The starting design is a 65-residue minibinder with three helices, modelled against the PRELI/MSF1 domain of human SEC14-like protein 5.

Starting design: MTIKEEIKELFEKVKERAKEIGSGISDETIDTSKDWLLKQVDNPNNFGFLGLPDSELILFVVFAL

Target: VQRYQSPVRVYKYPFELVMAAYEKRFPTCPQIPVFLGSEVLRESRSPDGAVHVVERSCRLRVDAPRLLRKIAGVEHVVFVQTNILNWKERTLLIEAHNETFANRVVVNEHCSYTVHPENEDWTCFEQSASLDIRSFFGFENALEKIAMKQYTANVKRGKEVIEHYLNELISQGT

Backbone model:
Amino acid sequence: VQRYQSPVRVYKYPFELVMAAYEKRFPTCPQIPVFLGSEVLRESRSPDGAVHVVERSCRLRVDAPRLLRKIAGVEHVVFVQTNILNWKERTLLIEAHNETFANRVVVNEHCSYTVHPENEDWTCFEQSASLDIRSFFGFENALEKIAMKQYTANVKRGKEVIEHYLNELISQGT
Amino acid sequence: MTIKEEIKELFEKVKERAKEIGSGISDETIDTSKDWLLKQVDNPNNFGFLGLPDSELILFVVFAL
Repeated sequence: VQRYQSPVRVYKYPFELVMAAYEKRFPTCPQIPVFLGSEVLRESRSPDGAVHVVERSCRLRVDAPRLLRKIAGVEHVVFVQTNILNWKERTLLIEAHNETFANRVVVNEHCSYTVHPENEDWTCFEQSASLDIRSFFGFENALEKIAMKQYTANVKRGKEVIEHYLNELISQGT
Repeated sequence: MTIKEEIKELFEKVKERAKEIGSGISDETIDTSKDWLLKQVDNPNNFGFLGLPDSELILFVVFAL
């Protein structure tokens, strides 16, 4: 199993605006080309209305050769994502895991958005992930390390998506 | 070593191991998987899925093997 933990990233915008930008990702998101779409599986709210929990299935494009798609028997990969939004505490907790190929590969991701401890008008983001490849000819750890190198190299691209929608929201308000 | 070089070295070992254990998996399937992973390393549109705004998890999913 290989694990990743991001440094804290700061958005200089209030939690509520960051959440409005985050919501632009669903049900589809043109800024994420591999994201084909999503469906809500479960939704609930706490009695006081402060906590909103949404579980979604998220479909990702597999741009693989026909040979591989036929062997796998799938045309896309499904991740299940759970969002726990607490408007009172001003936190969003995100958990995601793959449903497709779960008996071969287990991916878990955890993210949080929270209010910056020194500036209530700023938002902090943290991300962690784990990758466990179950069976790969005895080379599971080697493949996990390669995948984590690639993941680490791409981690900063996610900032561009949220900033795109933040800029869009700001321009619409003018 | 680059990520691409690591993938190439790993998949040569995978071919040898697959034959040793009598897996029945063809060299063509293994090479197709390798070539696909190599393409994903350079794909600008493959910045990952996370449902998250700030980073995307791109994981090599080995579903053919």

On the binder's first helix, Leu10 and Val14 cover a hydrophobic patch around target Phe136, Phe139 and Leu143, while binder Glu6 forms a salt bridge with target Lys149. The second helix sets Trp36 against target Pro65 and Leu68. A loop carries Phe49 to target Phe35 and Leu60, and the third helix brings Leu59 to target Val107 and Phe63 to target Phe101.

All structures and binding outcomes here are computed, and none is measured. Each trial makes replacements in the baseline, the best binder so far.

Q: Would you expect Gly48→Tyr with Leu52→Ile to improve, impair or maintain binding?

A: It likely maintains it, so the baseline stays. Tyr48 hydrogen-bonds to the target backbone around Asn154, and Ile52 reaches target Val107 and Tyr151, where leucine had no steady partner. Binder Asn45 and Phe47 lose contacts, which may offset these gains.

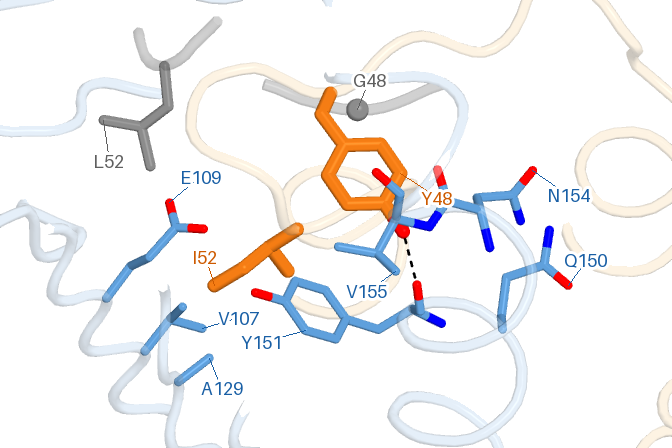
Gly48→Tyr and Leu52→Ile near target Val107, Tyr151 and Asn154, with old side chains gray, new ones orange and target residues blue. Each close-up shows one of several predicted models, with close polar atoms joined by dashes; some don't hold up in repeat predictions, and the text doesn't count them.

Q: Is predicted binding better after Phe49→Lys, Ser55→Gln and Val62→Asp, or not?

A: Not. It's far worse. Lys49 gives up phenylalanine's hold on target Phe35, Cys58 and Leu60 for Ile32. Gln55 finds target Leu60 and Phe79, but Asp62 only grazes the surface, and the binder shifts. Putting charges into largely nonpolar surroundings is a plausible cause.

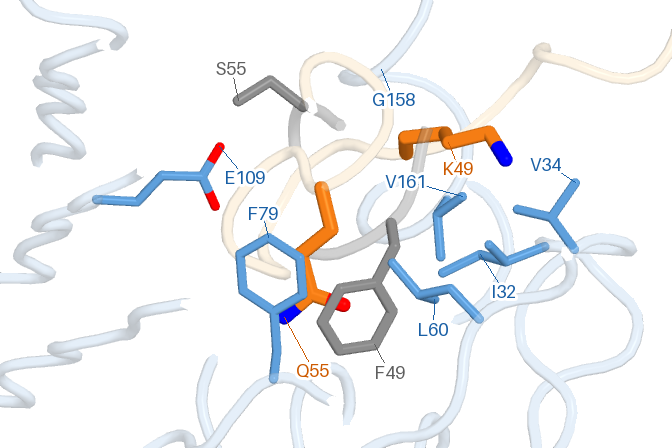
Phe49→Lys and Ser55→Gln with target Ile32, Leu60 and Phe79.

Q: What verdict would you give Val14→Phe with Leu50→Tyr?

A: Unfavourable; predicted binding goes down. Phe14 meets the same target phenylalanines as valine did, while Tyr50 leaves target Glu109 to hydrogen-bond with Arg25 and Tyr113. The binder moves and its Arg17 and Ala18 lose target Phe137, suggesting a cost to the first helix's fit.

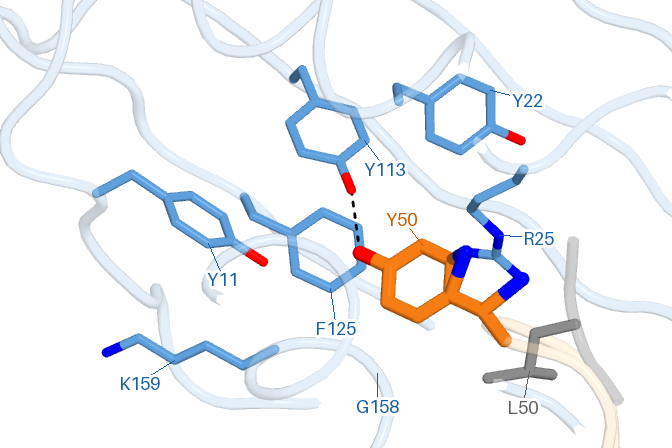
Leu50→Tyr among target Tyr22, Arg25, Tyr113 and Phe125.

Q: Do Leu52→Tyr, Asp54→Ser and Ser55→Phe do anything to binding at all?

A: Yes, they strengthen it slightly in the prediction, and all three enter the baseline. None of the old residues had a steady target contact. Now Tyr52 lies against target Leu60, Phe79, Ala96 and Glu109, and Phe55 against target Val107, Leu131, Met148 and Tyr151. Ser54 hardly engages. The rings probably fill unused hydrophobic space, though no replacement is tested alone.

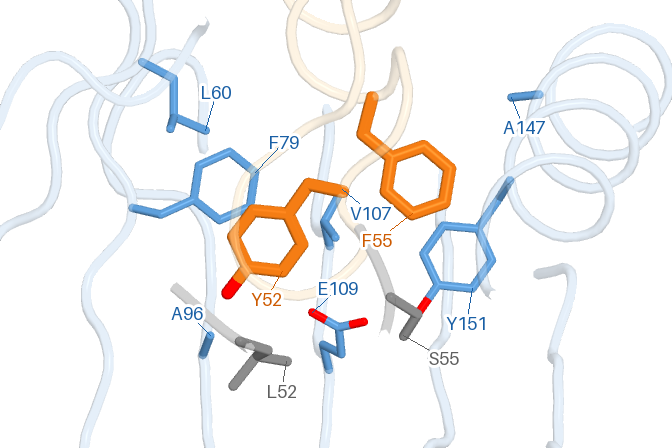
Leu52→Tyr and Ser55→Phe with target Leu60, Phe79, Val107 and Tyr151.

Q: Does the variant with Thr29→Ile and Phe63→Tyr retain, exceed or fall short of the baseline's predicted binding?

A: It retains it and is not adopted. Ile29 adds target Leu67 to the existing Ile71 contact. Tyr63 sits against target Ala72 and Phe101 as phenylalanine did, with no evident partner for its hydroxyl.

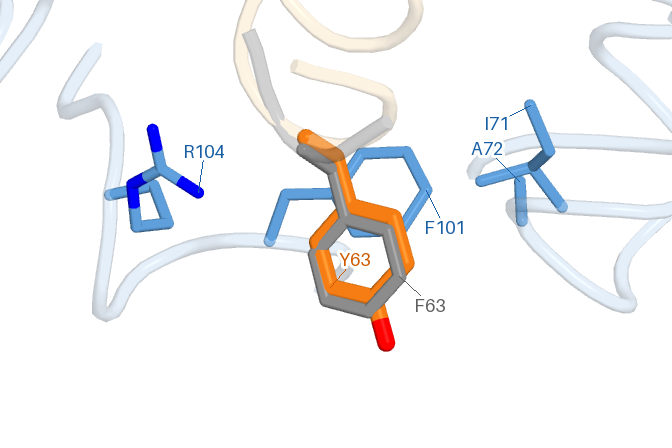
Phe63→Tyr beside target Ala72 and Phe101.

Q: Would you expect Ala18→Val, Gly51→Leu and Pro53→Thr to improve, impair or maintain binding?

A: They likely maintain it, and the baseline holds. Val18 stays on target Phe137, Leu51 gains target Ile32, Phe35 and Leu60, and Thr53 trades target Tyr151 and Asn154 for Val34. Binder Phe47 and Phe49 lose target Ile32 and Phe35 respectively, so leucine may simply take over surface already covered.

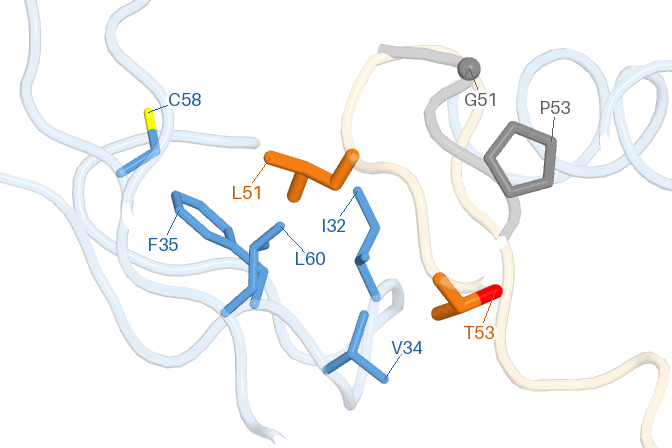
Gly51→Leu and Pro53→Thr with target Ile32, Val34, Phe35 and Leu60.

Q: Is modelled binding better after Val14→Trp, Phe49→Arg and Leu65→Ile, or not?

A: No, it's worse. The binder shifts, Trp14 loses target Phe139, and Ile65 leaves target Phe136 and Phe137 for Arg104. Arg49 makes hydrogen bonds but abandons target Phe26, Phe35 and Leu60, and its positive charge lies near target Arg25. Lost hydrophobic contact and repulsion may both contribute.

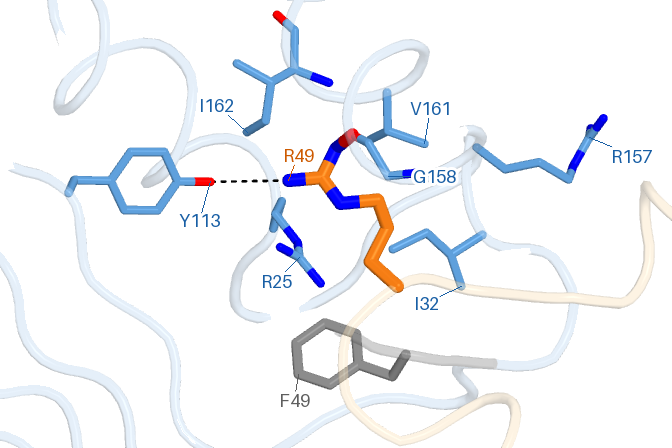
Phe49→Arg with target Arg25, Ile32, Tyr113 and Gly158.

Q: What verdict would you give Asn45→Asp, Leu50→Gln and Tyr52→His?

A: Neutral; computed binding is flat, and nothing is kept. Asp45 forms a salt bridge with target Arg61, and Gln50 hydrogen-bonds to target Arg25 and Tyr113. The smaller His52 keeps target Leu60 and Phe79 but loses Ala96. The binder also moves, so the polar gains may be balanced by lost packing.

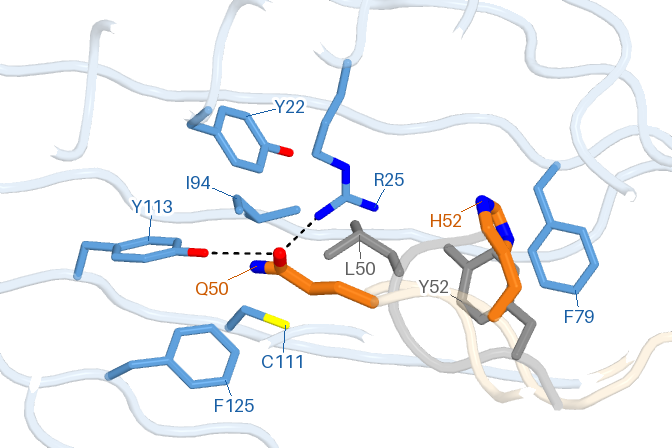
Leu50→Gln and Tyr52→His with target Arg25, Phe79 and Tyr113.

Q: Does Thr29→Ile with Phe63→Met do anything to predicted binding?

A: Not really, and the baseline stands. Ile29 touches target Ile71 just as threonine did. Met63 keeps target Phe101 and exchanges Ala72 for Arg104, suggesting that a flexible nonpolar chain can stand in for the ring.

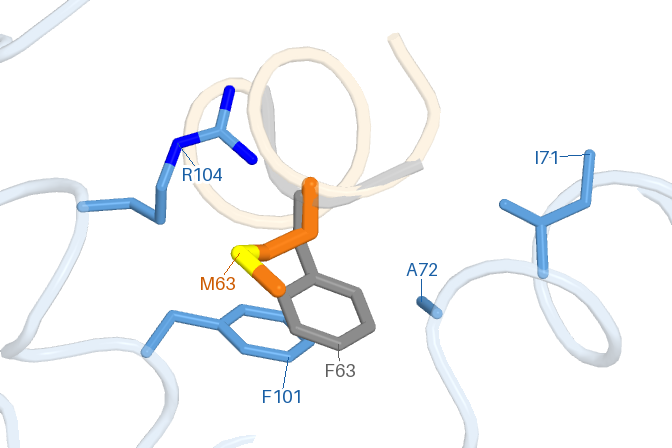
Phe63→Met near target Ala72, Phe101 and Arg104.

Q: Does the variant with Phe47→Val and Glu56→Val retain, exceed or fall short of the baseline's modelled binding?

A: It exceeds it and becomes the baseline. Val47 largely lets go of target Ile32 and Arg157. Val56 keeps target Val77 and trades Val62 for Leu60, nonpolar neighbours that should suit valine better than a carboxylate. Binder Gly51 and Tyr52 also gain backbone hydrogen bonds to target Glu109. Either replacement could be helping the third helix settle.

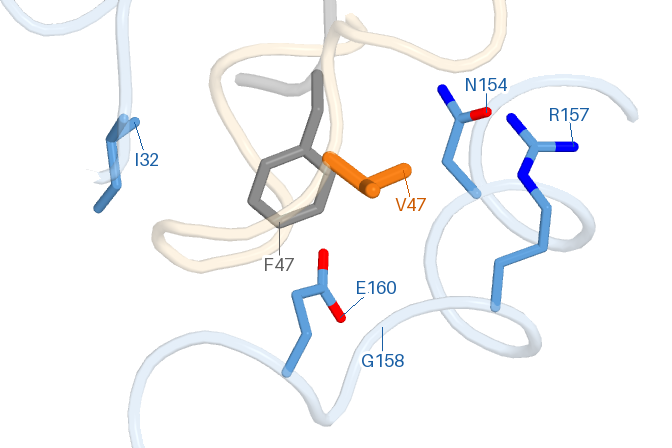
Phe47→Val near target Ile32, Arg157 and Glu160.

Q: Would you expect Ser33→Ala, Leu50→Gln and Leu59→Ile to improve, impair or maintain binding?

A: They likely maintain it, and are set aside. Ala33 remains peripheral. Gln50 swaps contact with target Ile94 and Cys111 for hydrogen bonds to the target backbone, while Ile59 adds target Phe101 and Val107. Binder Leu10 and Phe49 shed some contacts, perhaps evening things out.

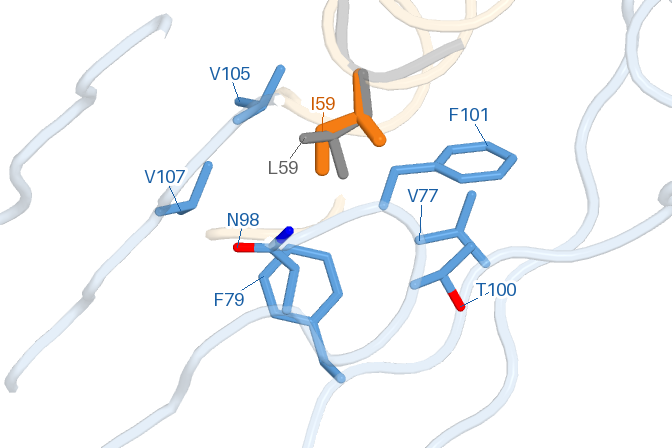
Leu59→Ile among target Phe79, Phe101, Val105 and Val107.

Q: Is predicted binding better after Pro44→Gln, Val47→Lys and Leu50→Met, or not?

A: Not. It's worse. Gln44 gains hydrogen bonds to target Gln150 and Asn154, but Lys47 finds little to hold, and Met50 leaves target Ile94 and Cys111 for Asn154. The binder repositions. Losing proline's stiffness may unsettle the loop, though the three effects cannot be separated.

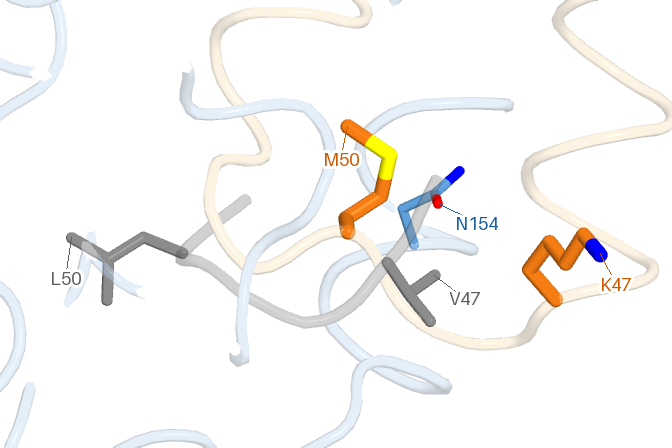
Leu50→Met and Val47→Lys with target Asn154.

Q: What verdict would you give Leu57→Pro, Leu59→Ile and Ala64→Val?

A: Favourable; predicted binding goes up, and all three join the baseline. Val64 rests on target Leu68 and Ile71, which alanine scarcely reached. Ile59 again adds target Phe101 and Val107. Fuller hydrophobic packing is a reasonable explanation, but Ile59 also appeared in a neutral trial. Pro57 has no lasting target contact, so the contacts leave its role unexplained.

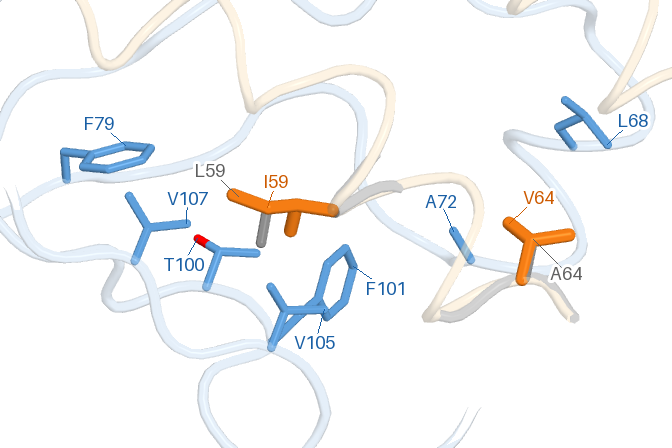
Leu59→Ile and Ala64→Val with target Leu68, Phe79, Phe101 and Val107.

Q: Do Thr32→Phe, Val47→Glu and Val64→Ile do anything to computed binding?

A: Not really; the baseline is unchanged. Phe32 covers target Pro65, Leu67 and Leu68, as threonine did. Glu47 trades target Asn154 and Gly158 for a salt bridge with Arg157, and Ile64 adds target Ala72. Extra bulk seems to offer little here, and a salt bridge may only repay the cost of shedding water.

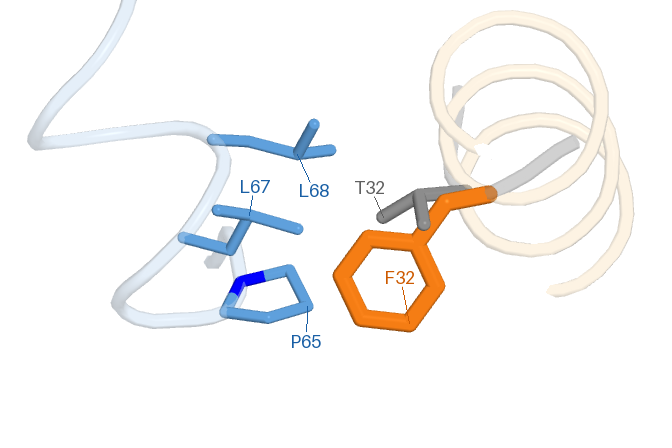
Thr32→Phe against target Pro65, Leu67 and Leu68.

Q: Does the variant with Gly48→Ser, Leu50→Glu and Phe55→Leu retain, exceed or fall short of the baseline's predicted binding?

A: It retains it, without displacing the baseline. Ser48 meets target Ile32, and Glu50 leaves target Ile94 and Cys111 to pair with Arg25 and hydrogen-bond to Tyr22 and Gln81. Leu55 keeps target Val107 and Tyr151 and adds Ala147, but loses Ala129, Leu131 and Met148. The gains and losses may cancel.

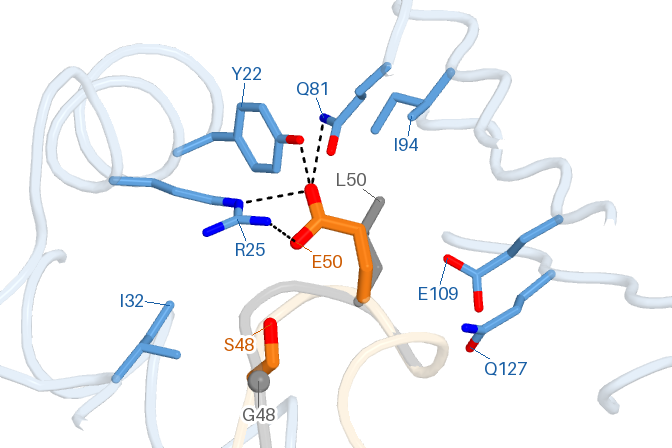
Leu50→Glu and Gly48→Ser with target Tyr22, Arg25, Ile32 and Gln81.

Q: Would you expect Ala18→Phe, Thr32→Val and Tyr52→Arg to improve, impair or maintain binding?

A: They likely maintain it, and none is carried forward. Phe18 and Val32 keep their predecessors' partners. Arg52 leaves the tyrosine's site by target Leu60 and Phe79 and hydrogen-bonds to the backbone of target Tyr151, Thr152 and Ala153, an alternative attachment that may compensate.

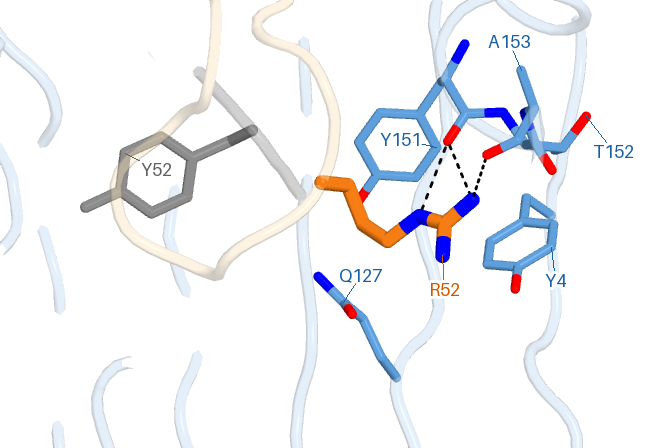
Tyr52→Arg with target Gln127, Tyr151, Thr152 and Ala153.

Q: Is modelled binding better after Glu6→Trp and Ser54→Phe, or not?

A: No, it's worse. Trp6 still touches target Ile146 and Lys149 but cannot form the salt bridge. In the baseline, Ser54 hydrogen-bonds to target Asn154; Phe54 loses that bond and leans on target Ala147, Gln150 and Tyr151. The added ring surface apparently fails to make up for these polar links.

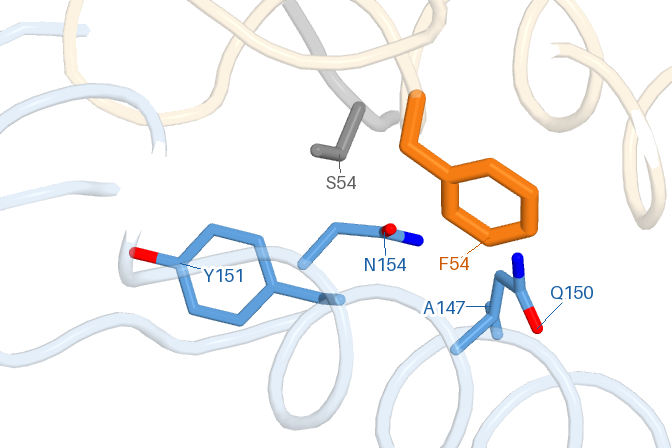
Ser54→Phe near target Ala147, Gln150, Tyr151 and Asn154.

Q: What verdict would you give Leu10→Arg, Asn45→Met and Val47→Gln?

A: Unfavourable; predicted binding drops sharply. The binder can no longer be placed reliably, so its new contacts are unknown. Previously, Asn45 touched target Pro33, Val47 met target Asn154 and Gly158, and Leu10 nestled among target Phe139, Leu143 and Ile146. A charge in that hydrophobic patch is a natural suspect, but an unproven one.

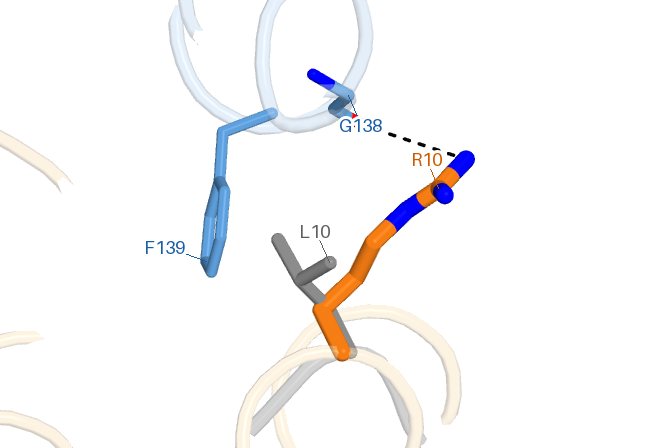
Leu10→Arg near target Gly138 and Phe139, with the old binder overlaid on the new pose.

Q: On the present baseline, does Thr29→Ile with Phe63→Tyr do anything to binding?

A: Not really; the pair is again predicted to be neutral and is not kept. Ile29 stays with target Ile71, and Tyr63 with target Ala72 and Phe101, so neither finds a new partner.

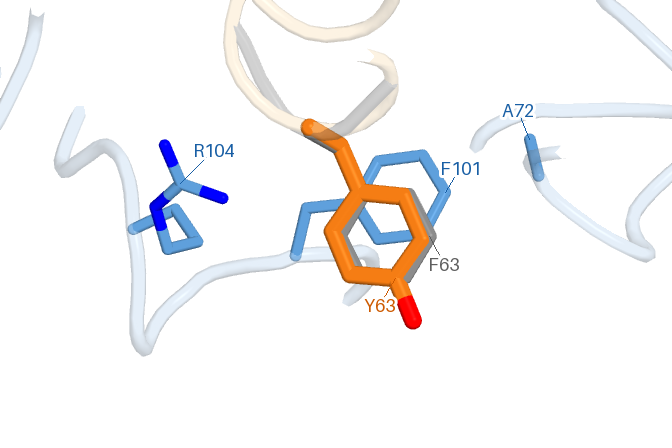
Phe63→Tyr with target Ala72, Phe101 and Arg104.

The best design overall carries Phe47→Val, Leu52→Tyr, Asp54→Ser, Ser55→Phe, Glu56→Val, Leu57→Pro, Leu59→Ile and Ala64→Val. It is predicted to bind far better than the start, with a confidently modelled interface.

Final design: MTIKEEIKELFEKVKERAKEIGSGISDETIDTSKDWLLKQVDNPNNVGFLGYPSFVPIIFVVFVL

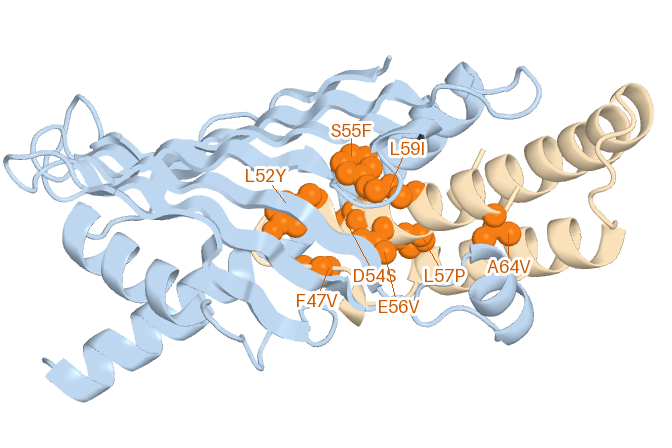
The final complex, with the target pale blue, the binder pale orange and side chains that differ from the start as orange spheres.

So what does this target want? The predictions favour a third helix rich in nonpolar side chains. That means binder Tyr52 by target Leu60 and Phe79, binder Phe55 by target Val107 and Tyr151, and branched hydrophobic residues at binder positions 56, 59 and 64. Binder Phe60 and Trp36 cover the region around target Leu68, while binder Leu10 and Val14 hold the patch around target Phe139. The predictions also favour a hydrophobic ring at binder position 49 and two polar links, from binder Glu6 to target Lys149 and from binder Ser54 to target Asn154.

On the binder, they argue against positive charge at 10 or 49, aspartate at 62, large rings at 6, 14 or 54, and changing the loop to Gln44, Lys47 and Met50 together, though each warning comes from combined replacements. Positions 18, 29, 32 and 63 accept the alternatives tried, and even 52 tolerates histidine or arginine in the combinations tested. New contacts often come with losses elsewhere, so judge each replacement by how the whole binder is predicted to sit.